On acyl-CoA-binding protein, this nanobody covers a loop bearing a leucine and a phenylalanine, an adjoining helix face rich in alanine and glycine, and a rim of polar and charged residues.

The target sequence: MSNLQAQFEQAQADVKQLTQRPTNDELLSLYALFKQATEGDVHGKRPGLFDLKGGAKYAAWEELKGMSQEDAQTQYVDKVSQLSQVYA

The starting nanobody: EVQLVESGGGLVQPGGSLTLSCAASGFTFDKPVDAWYRQAPGKKRELVAAIDSDDVIDYMDSVKGRFTISRDNAKNSVYLQMNSLRAEDTAVYYCARFDILNPDNISWGQGTLVTVSS

Every structure and binding effect here is computed, not measured. Numbering runs sequentially along each chain, without an antibody scheme.

At the start, the nanobody's CDR2 and nearby framework hold target Leu49 and Phe50, while CDR3 lies along the helix. Each step mutates the best design so far, and only improvements carry forward.

Q: Binder Leu101, in CDR3, rests against target Ala59, Ala60 and Glu63. With Leu101Val, which way would binding move?

A: Sharply downward, the prediction says. Valine keeps both alanines but misses Glu63, suggesting that leucine's length and shape suit this spot.

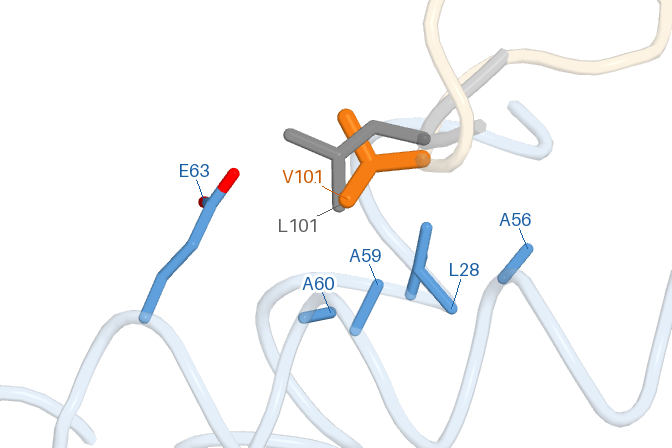
Leu101Val near target Leu28, Ala59, Ala60 and Glu63, with the old side chain gray, the new one orange and target residues blue. The close-ups each come from a single predicted structure, whose polar contacts are dashed; the text goes by what most predictions agree on, which may be fewer bonds.

Q: Binder Tyr59, in CDR2, grazes target Phe50, and Pro103, in CDR3, sits on target Leu52 and Ala56. Is the binder improved by Tyr59Phe/Pro103Ala?

A: It appears not; predicted binding worsens. Phenylalanine keeps the light touch, but alanine only brushes Leu52, and binder Ile100 shifts from target Ala59 to Leu52.

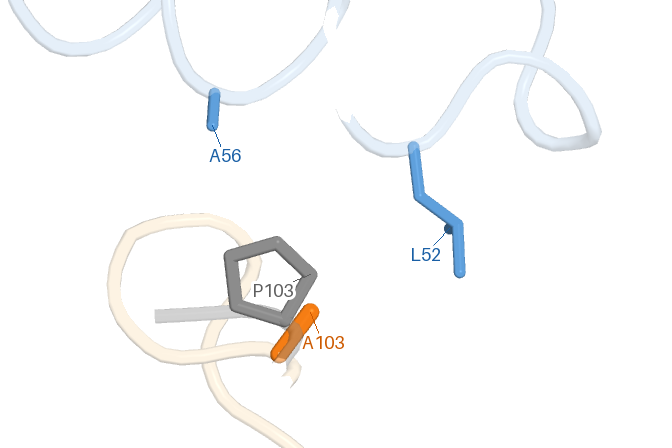
Pro103Ala beside target Leu52 and Ala56.

Q: In CDR2, binder Ala50 and Asp52 both lie against target Leu49. True or false: Ala50Phe/Asp52Leu strengthens binding.

A: False; predicted binding is far weaker. No reliable bound arrangement emerges, so crowding around Leu49 is only a guess.

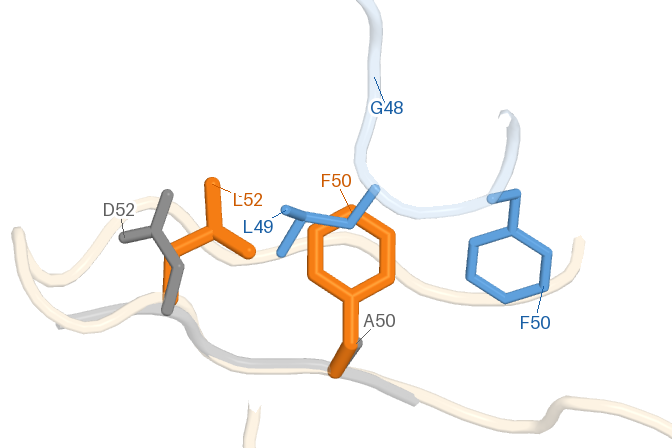
Ala50Phe/Asp52Leu laid onto the earlier design's pose, near target Gly48, Leu49 and Phe50.

Q: Suppose Pro103Ala alone replaces the ring resting on target Leu52 and Ala56. Where does binding go?

A: Downward, in the model. Again the Ala56 contact goes, the Leu52 contact fades and binder Ile100 shifts. Proline probably both supplies a nonpolar surface and holds CDR3 in shape.

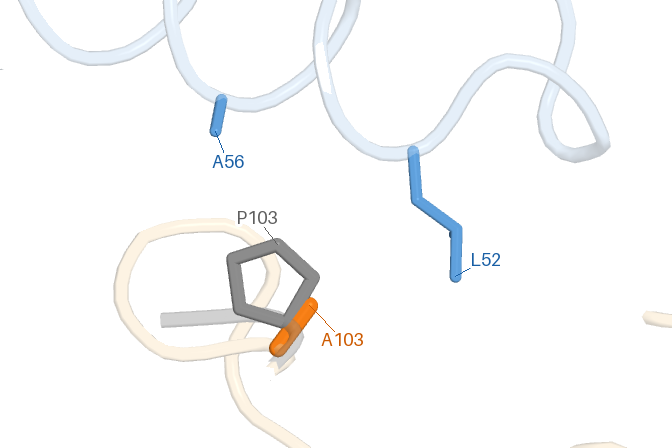
Pro103Ala with target Leu52 and Ala56.

Q: Binder Ile57, in CDR2, skims target Leu49, and Asn102, in CDR3, skims target Asp25. Does Ile57Thr/Asn102Ala improve the binder?

A: It appears so; predicted binding improves, and both mutations carry forward. Threonine still skims Leu49 and alanine has no lasting contact, so the contacts don't explain the gain.

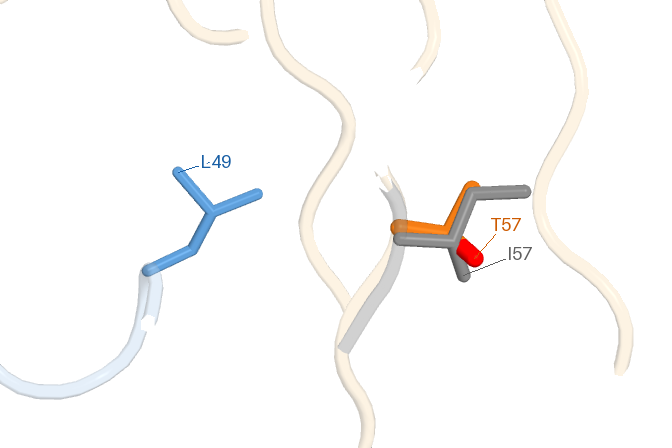
Ile57Thr beside target Leu49.

Q: Binder Tyr59 grazes target Phe50, while Pro103 covers target Leu52 and Ala56. True or false: Tyr59Trp/Pro103Met strengthens binding.

A: False; computed binding falls steeply. Tryptophan adds no contact, methionine only brushes Leu52, and binder Ile100 leaves target Ala59 for Leu52 and Ala56. The loop may settle differently without proline.

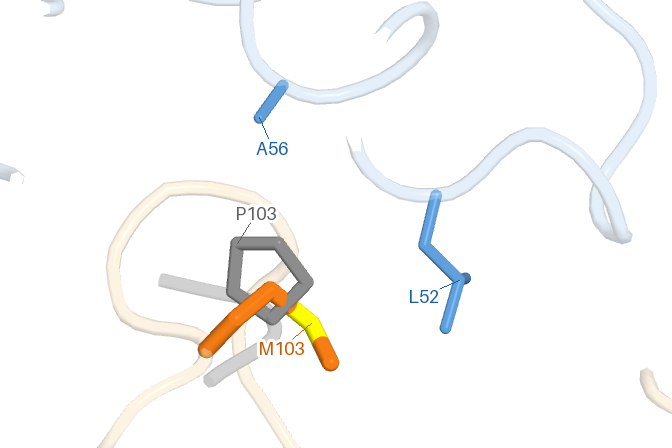
Pro103Met beside target Leu52 and Ala56.

Q: In CDR3, Phe98 leans on target Leu52, and Leu101 on target Ala59 and Ala60. Which way would Phe98Leu/Leu101Ile move binding?

A: Far downward, by prediction. The new leucine hardly reaches Leu52, and isoleucine loses Ala60. Both remain hydrophobic, so shape seems to matter, though either could be responsible.

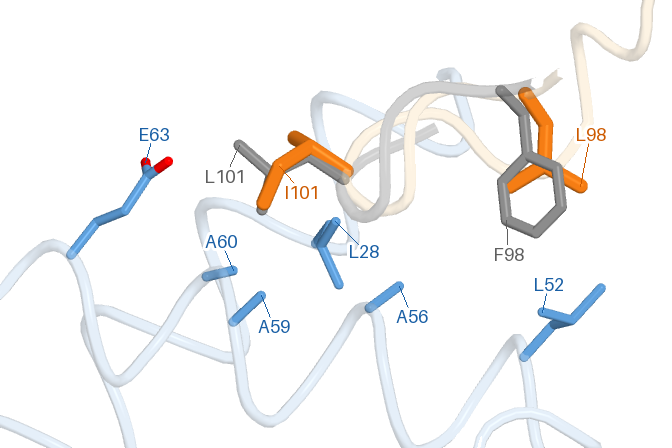
Phe98Leu/Leu101Ile near target Leu28, Leu52, Ala59 and Ala60.

Q: Binder Lys31, in CDR1, just reaches target Glu62, as Tyr59 does target Phe50. Is the binder improved by Lys31His/Tyr59Ile?

A: It appears not; modelled binding worsens. Histidine brushes target Glu63 instead, and isoleucine still grazes Phe50. Giving up a positive charge beside two glutamates may contribute.

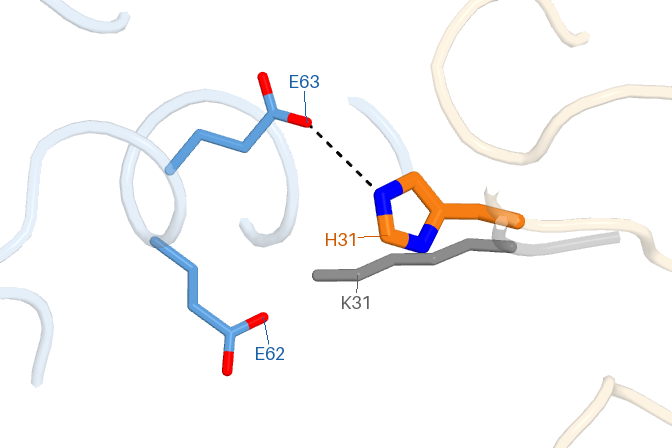
Lys31His near target Glu62 and Glu63.

Q: Binder Pro103 sits on target Leu52 and Ala56, and its neighbor Asp104 hydrogen-bonds to target Asn24. True or false: Pro103Leu/Asp104Asn strengthens binding.

A: False; binding is predicted to weaken. Leucine keeps only Leu52, the hydrogen bond disappears, and binder Ile100 again slides off target Ala59. Either mutation could account for the loss.

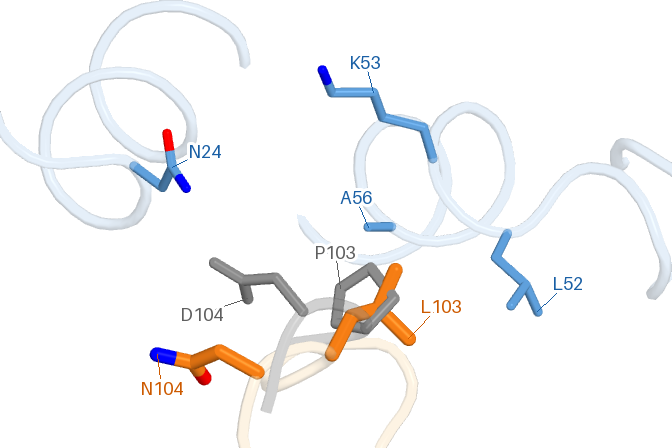
Pro103Leu/Asp104Asn near target Asn24, Leu52 and Ala56.

Q: Binder Lys31 makes only glancing contact with target Glu62. If the best design so far acquires Lys31Arg, where does binding go?

A: Upward, the model says, and the mutation stays. Arginine forms a salt bridge with Glu62, which apparently outweighs its closeness to the positive charge of target Arg46.

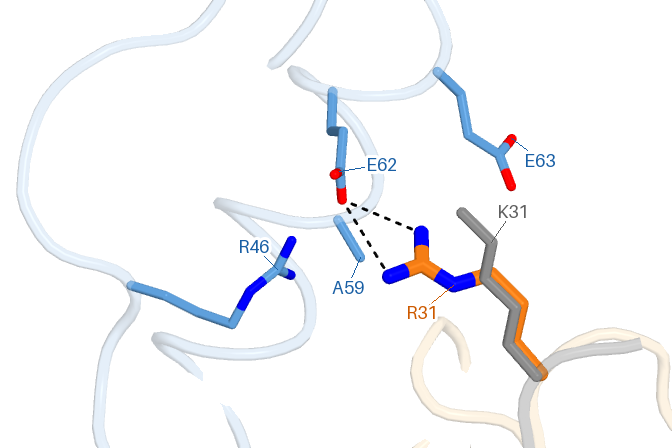
Lys31Arg near target Arg46, Glu62 and Glu63.

Q: Binder Arg31 pairs with target Glu62, and Ile100, in CDR3, rests on target Ala59. Does Arg31Asn/Ile100Val improve the binder?

A: It appears not; predicted binding drops. Valine keeps Ala59, but asparagine holds on to nothing, making the lost salt bridge the likelier cause.

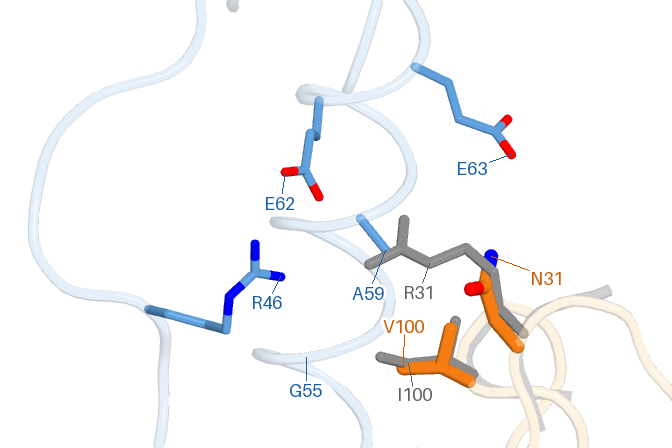
Arg31Asn/Ile100Val near target Arg46, Ala59 and Glu62.

Q: In CDR3, Phe98 leans on target Leu52, while Asn105 has no steady partner. True or false: Phe98Trp/Asn105Arg strengthens binding.

A: True, predicted binding improves, and both mutations are kept. Tryptophan stays on Leu52, and arginine makes a salt bridge with target Asp25. That pairing is a plausible reason, though the larger ring may also help.

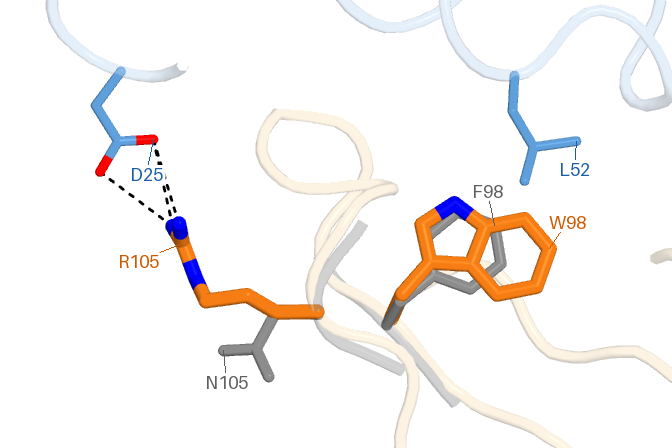
Phe98Trp/Asn105Arg beside target Asp25 and Leu52.

Q: Binder Leu101 now meets target Leu28, Ala59 and Ala60, and Pro103 meets target Leu52 and Ala56. Which way would Leu101Phe/Pro103Leu move binding?

A: Steeply downward, as computed. Yet those contacts persist, phenylalanine adds target Glu63, leucine adds target Lys53, and binder Arg31 gains a salt bridge to Glu63. The contacts don't explain this loss; strain in the loop might.

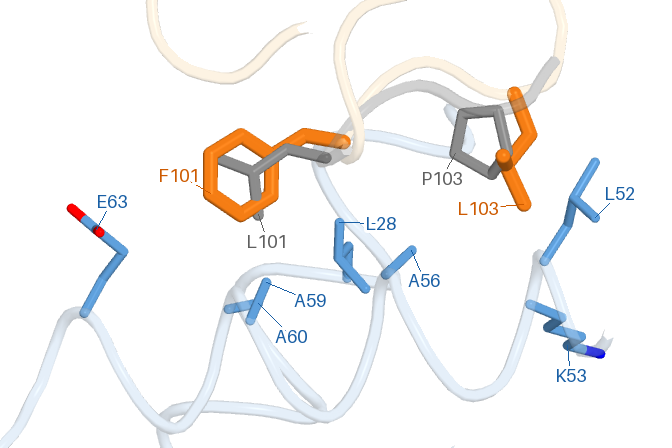
Leu101Phe/Pro103Leu near target Leu28, Leu52, Lys53, Ala60 and Glu63.

Q: Binder Asp52 lies against target Leu49, and Ile106, in CDR3, brushes target Leu52. Is the binder improved by Asp52Trp/Ile106Trp?

A: It appears not; expected binding is far worse. The nanobody can't be placed with confidence, perhaps because one or both bulky rings lack room.

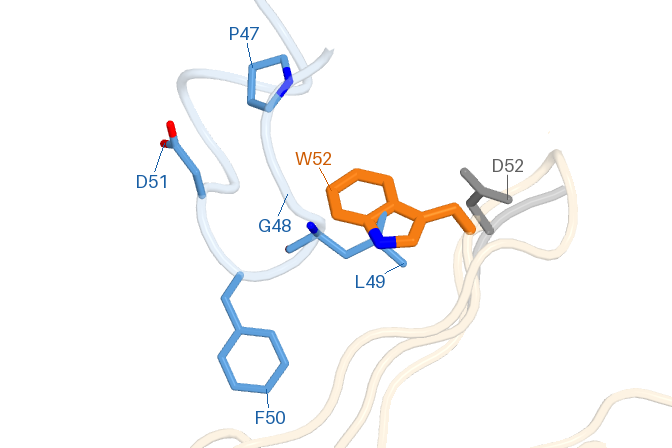
Asp52Trp laid onto the earlier design's pose, near target Gly48, Leu49 and Phe50.

Q: Binder Asp52 contacts target Leu49, and Ile100 covers target Gly55 and Ala59. True or false: Asp52Ile/Ile100Thr strengthens binding.

A: False; modelled binding is much weaker. The new isoleucine and binder Val56 both press on Leu49, but threonine only skims the helix, and binder Arg31 trades target Glu62 for Glu63. A polar hydroxyl may suit this nonpolar face poorly, though losing the aspartate could matter too.

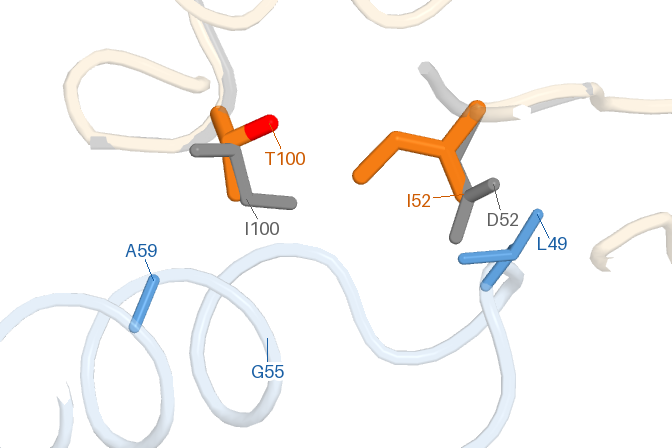
Asp52Ile/Ile100Thr near target Leu49, Gly55 and Ala59.

Q: Binder Val56, in CDR2, grazes target Leu49, and Trp98 leans on target Leu52. Where would Val56Thr/Trp98Tyr take binding?

A: Probably nowhere; the prediction stays about level, so neither is kept. Both contacts persist, suggesting that another aromatic ring can serve against Leu52.

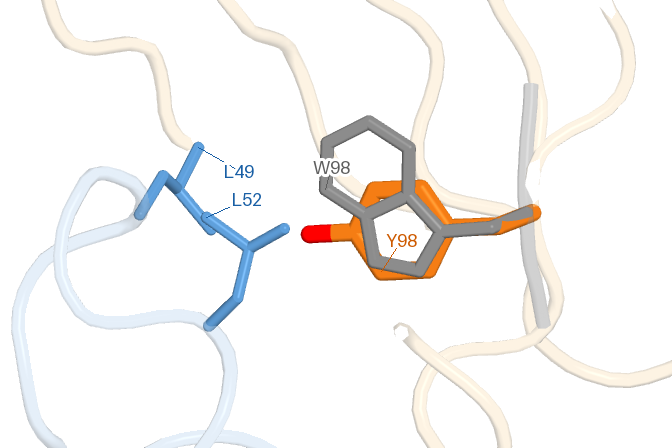
Trp98Tyr near target Leu49 and Leu52.

Q: Binder Thr57 skims target Leu49, and Pro103 rests on target Leu52 and Ala56. Does Thr57Ile/Pro103Leu improve the binder?

A: It appears not; computed binding worsens. Isoleucine still skims Leu49, leucine swaps Ala56 for target Lys53, and binder Arg31 gains a salt bridge to target Glu63. Losing proline is a likely cause, but the step also undoes an accepted mutation.

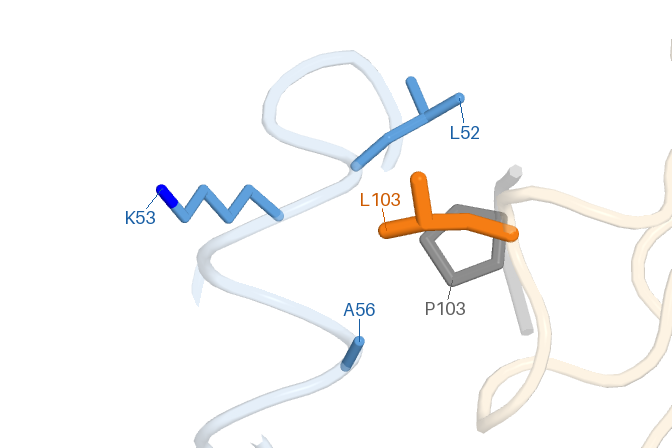
Pro103Leu beside target Leu52, Lys53 and Ala56.

Q: Binder Asp99, in CDR3, has no lasting contact with the target. True or false: Asp99Arg strengthens binding.

A: False; predicted binding is essentially unchanged, and aspartate stays. Arginine finds no partner either, which probably explains why reversing the charge matters so little.

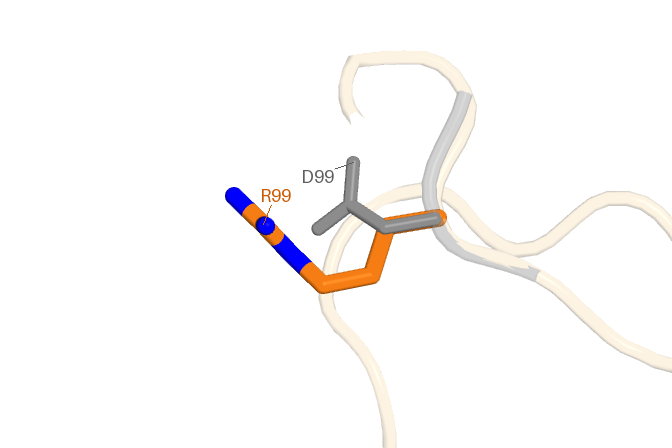
Asp99Arg, with no target residue close enough to draw.

Q: Binder Ile100 covers target Gly55 and Ala59, and Pro103 covers target Leu52 and Ala56. Which way would Ile100Leu/Pro103Asp move binding?

A: Far downward, in the prediction. Leucine preserves its position's contacts, while aspartate keeps only Leu52. Replacing a rigid ring with a charge against a nonpolar surface is probably costly.

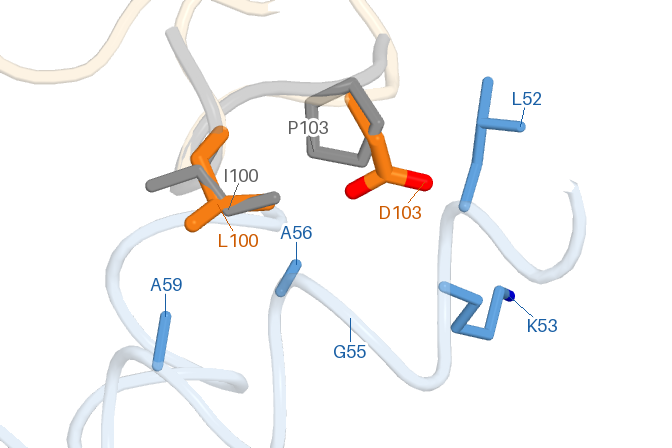
Ile100Leu/Pro103Asp near target Leu52, Gly55, Ala56 and Ala59.

The best design overall carries Lys31Arg/Ile57Thr/Phe98Trp/Asn102Ala/Asn105Arg. It is predicted to bind far better than the start, with a confidently modelled interface.

Its sequence: EVQLVESGGGLVQPGGSLTLSCAASGFTFDRPVDAWYRQAPGKKRELVAAIDSDDVTDYMDSVKGRFTISRDNAKNSVYLQMNSLRAEDTAVYYCARWDILAPDRISWGQGTLVTVSS

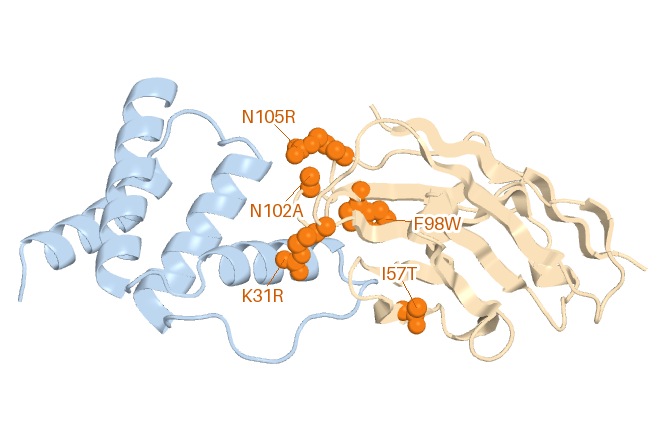
The whole final complex, with the target pale blue, the binder pale orange and the side chains that differ from the start as orange spheres.

So what does this target want? Along its helix, the predictions favor closely fitted nonpolar side chains from CDR3: an aromatic ring at 98 against target Leu52, isoleucine at 100 over Gly55 and Ala59, leucine at 101 against Leu28, Ala59 and Ala60, and proline at 103 on Leu52 and Ala56. Single mutations support binder Leu101 and Pro103 directly, while the other two preferences rest on paired changes.

At the target's loop, the favored design keeps compact binder Ala50 and Asp52 beside target Leu49, whose backbone hydrogen-bonds to binder Asp58. Framework Leu47 and Met60 hold target Phe50. Around the rim, the predictions favor polar groups with a partner in reach: binder Arg31 with target Glu62, binder Arg105 with target Asp25, and binder Asp104 with target Asn24.

The predictions argue against replacing binder Pro103, reshaping Leu101 or removing the charge at 31. Large hydrophobic residues at binder positions 50 and 52 also look risky, although they appear only in double mutants.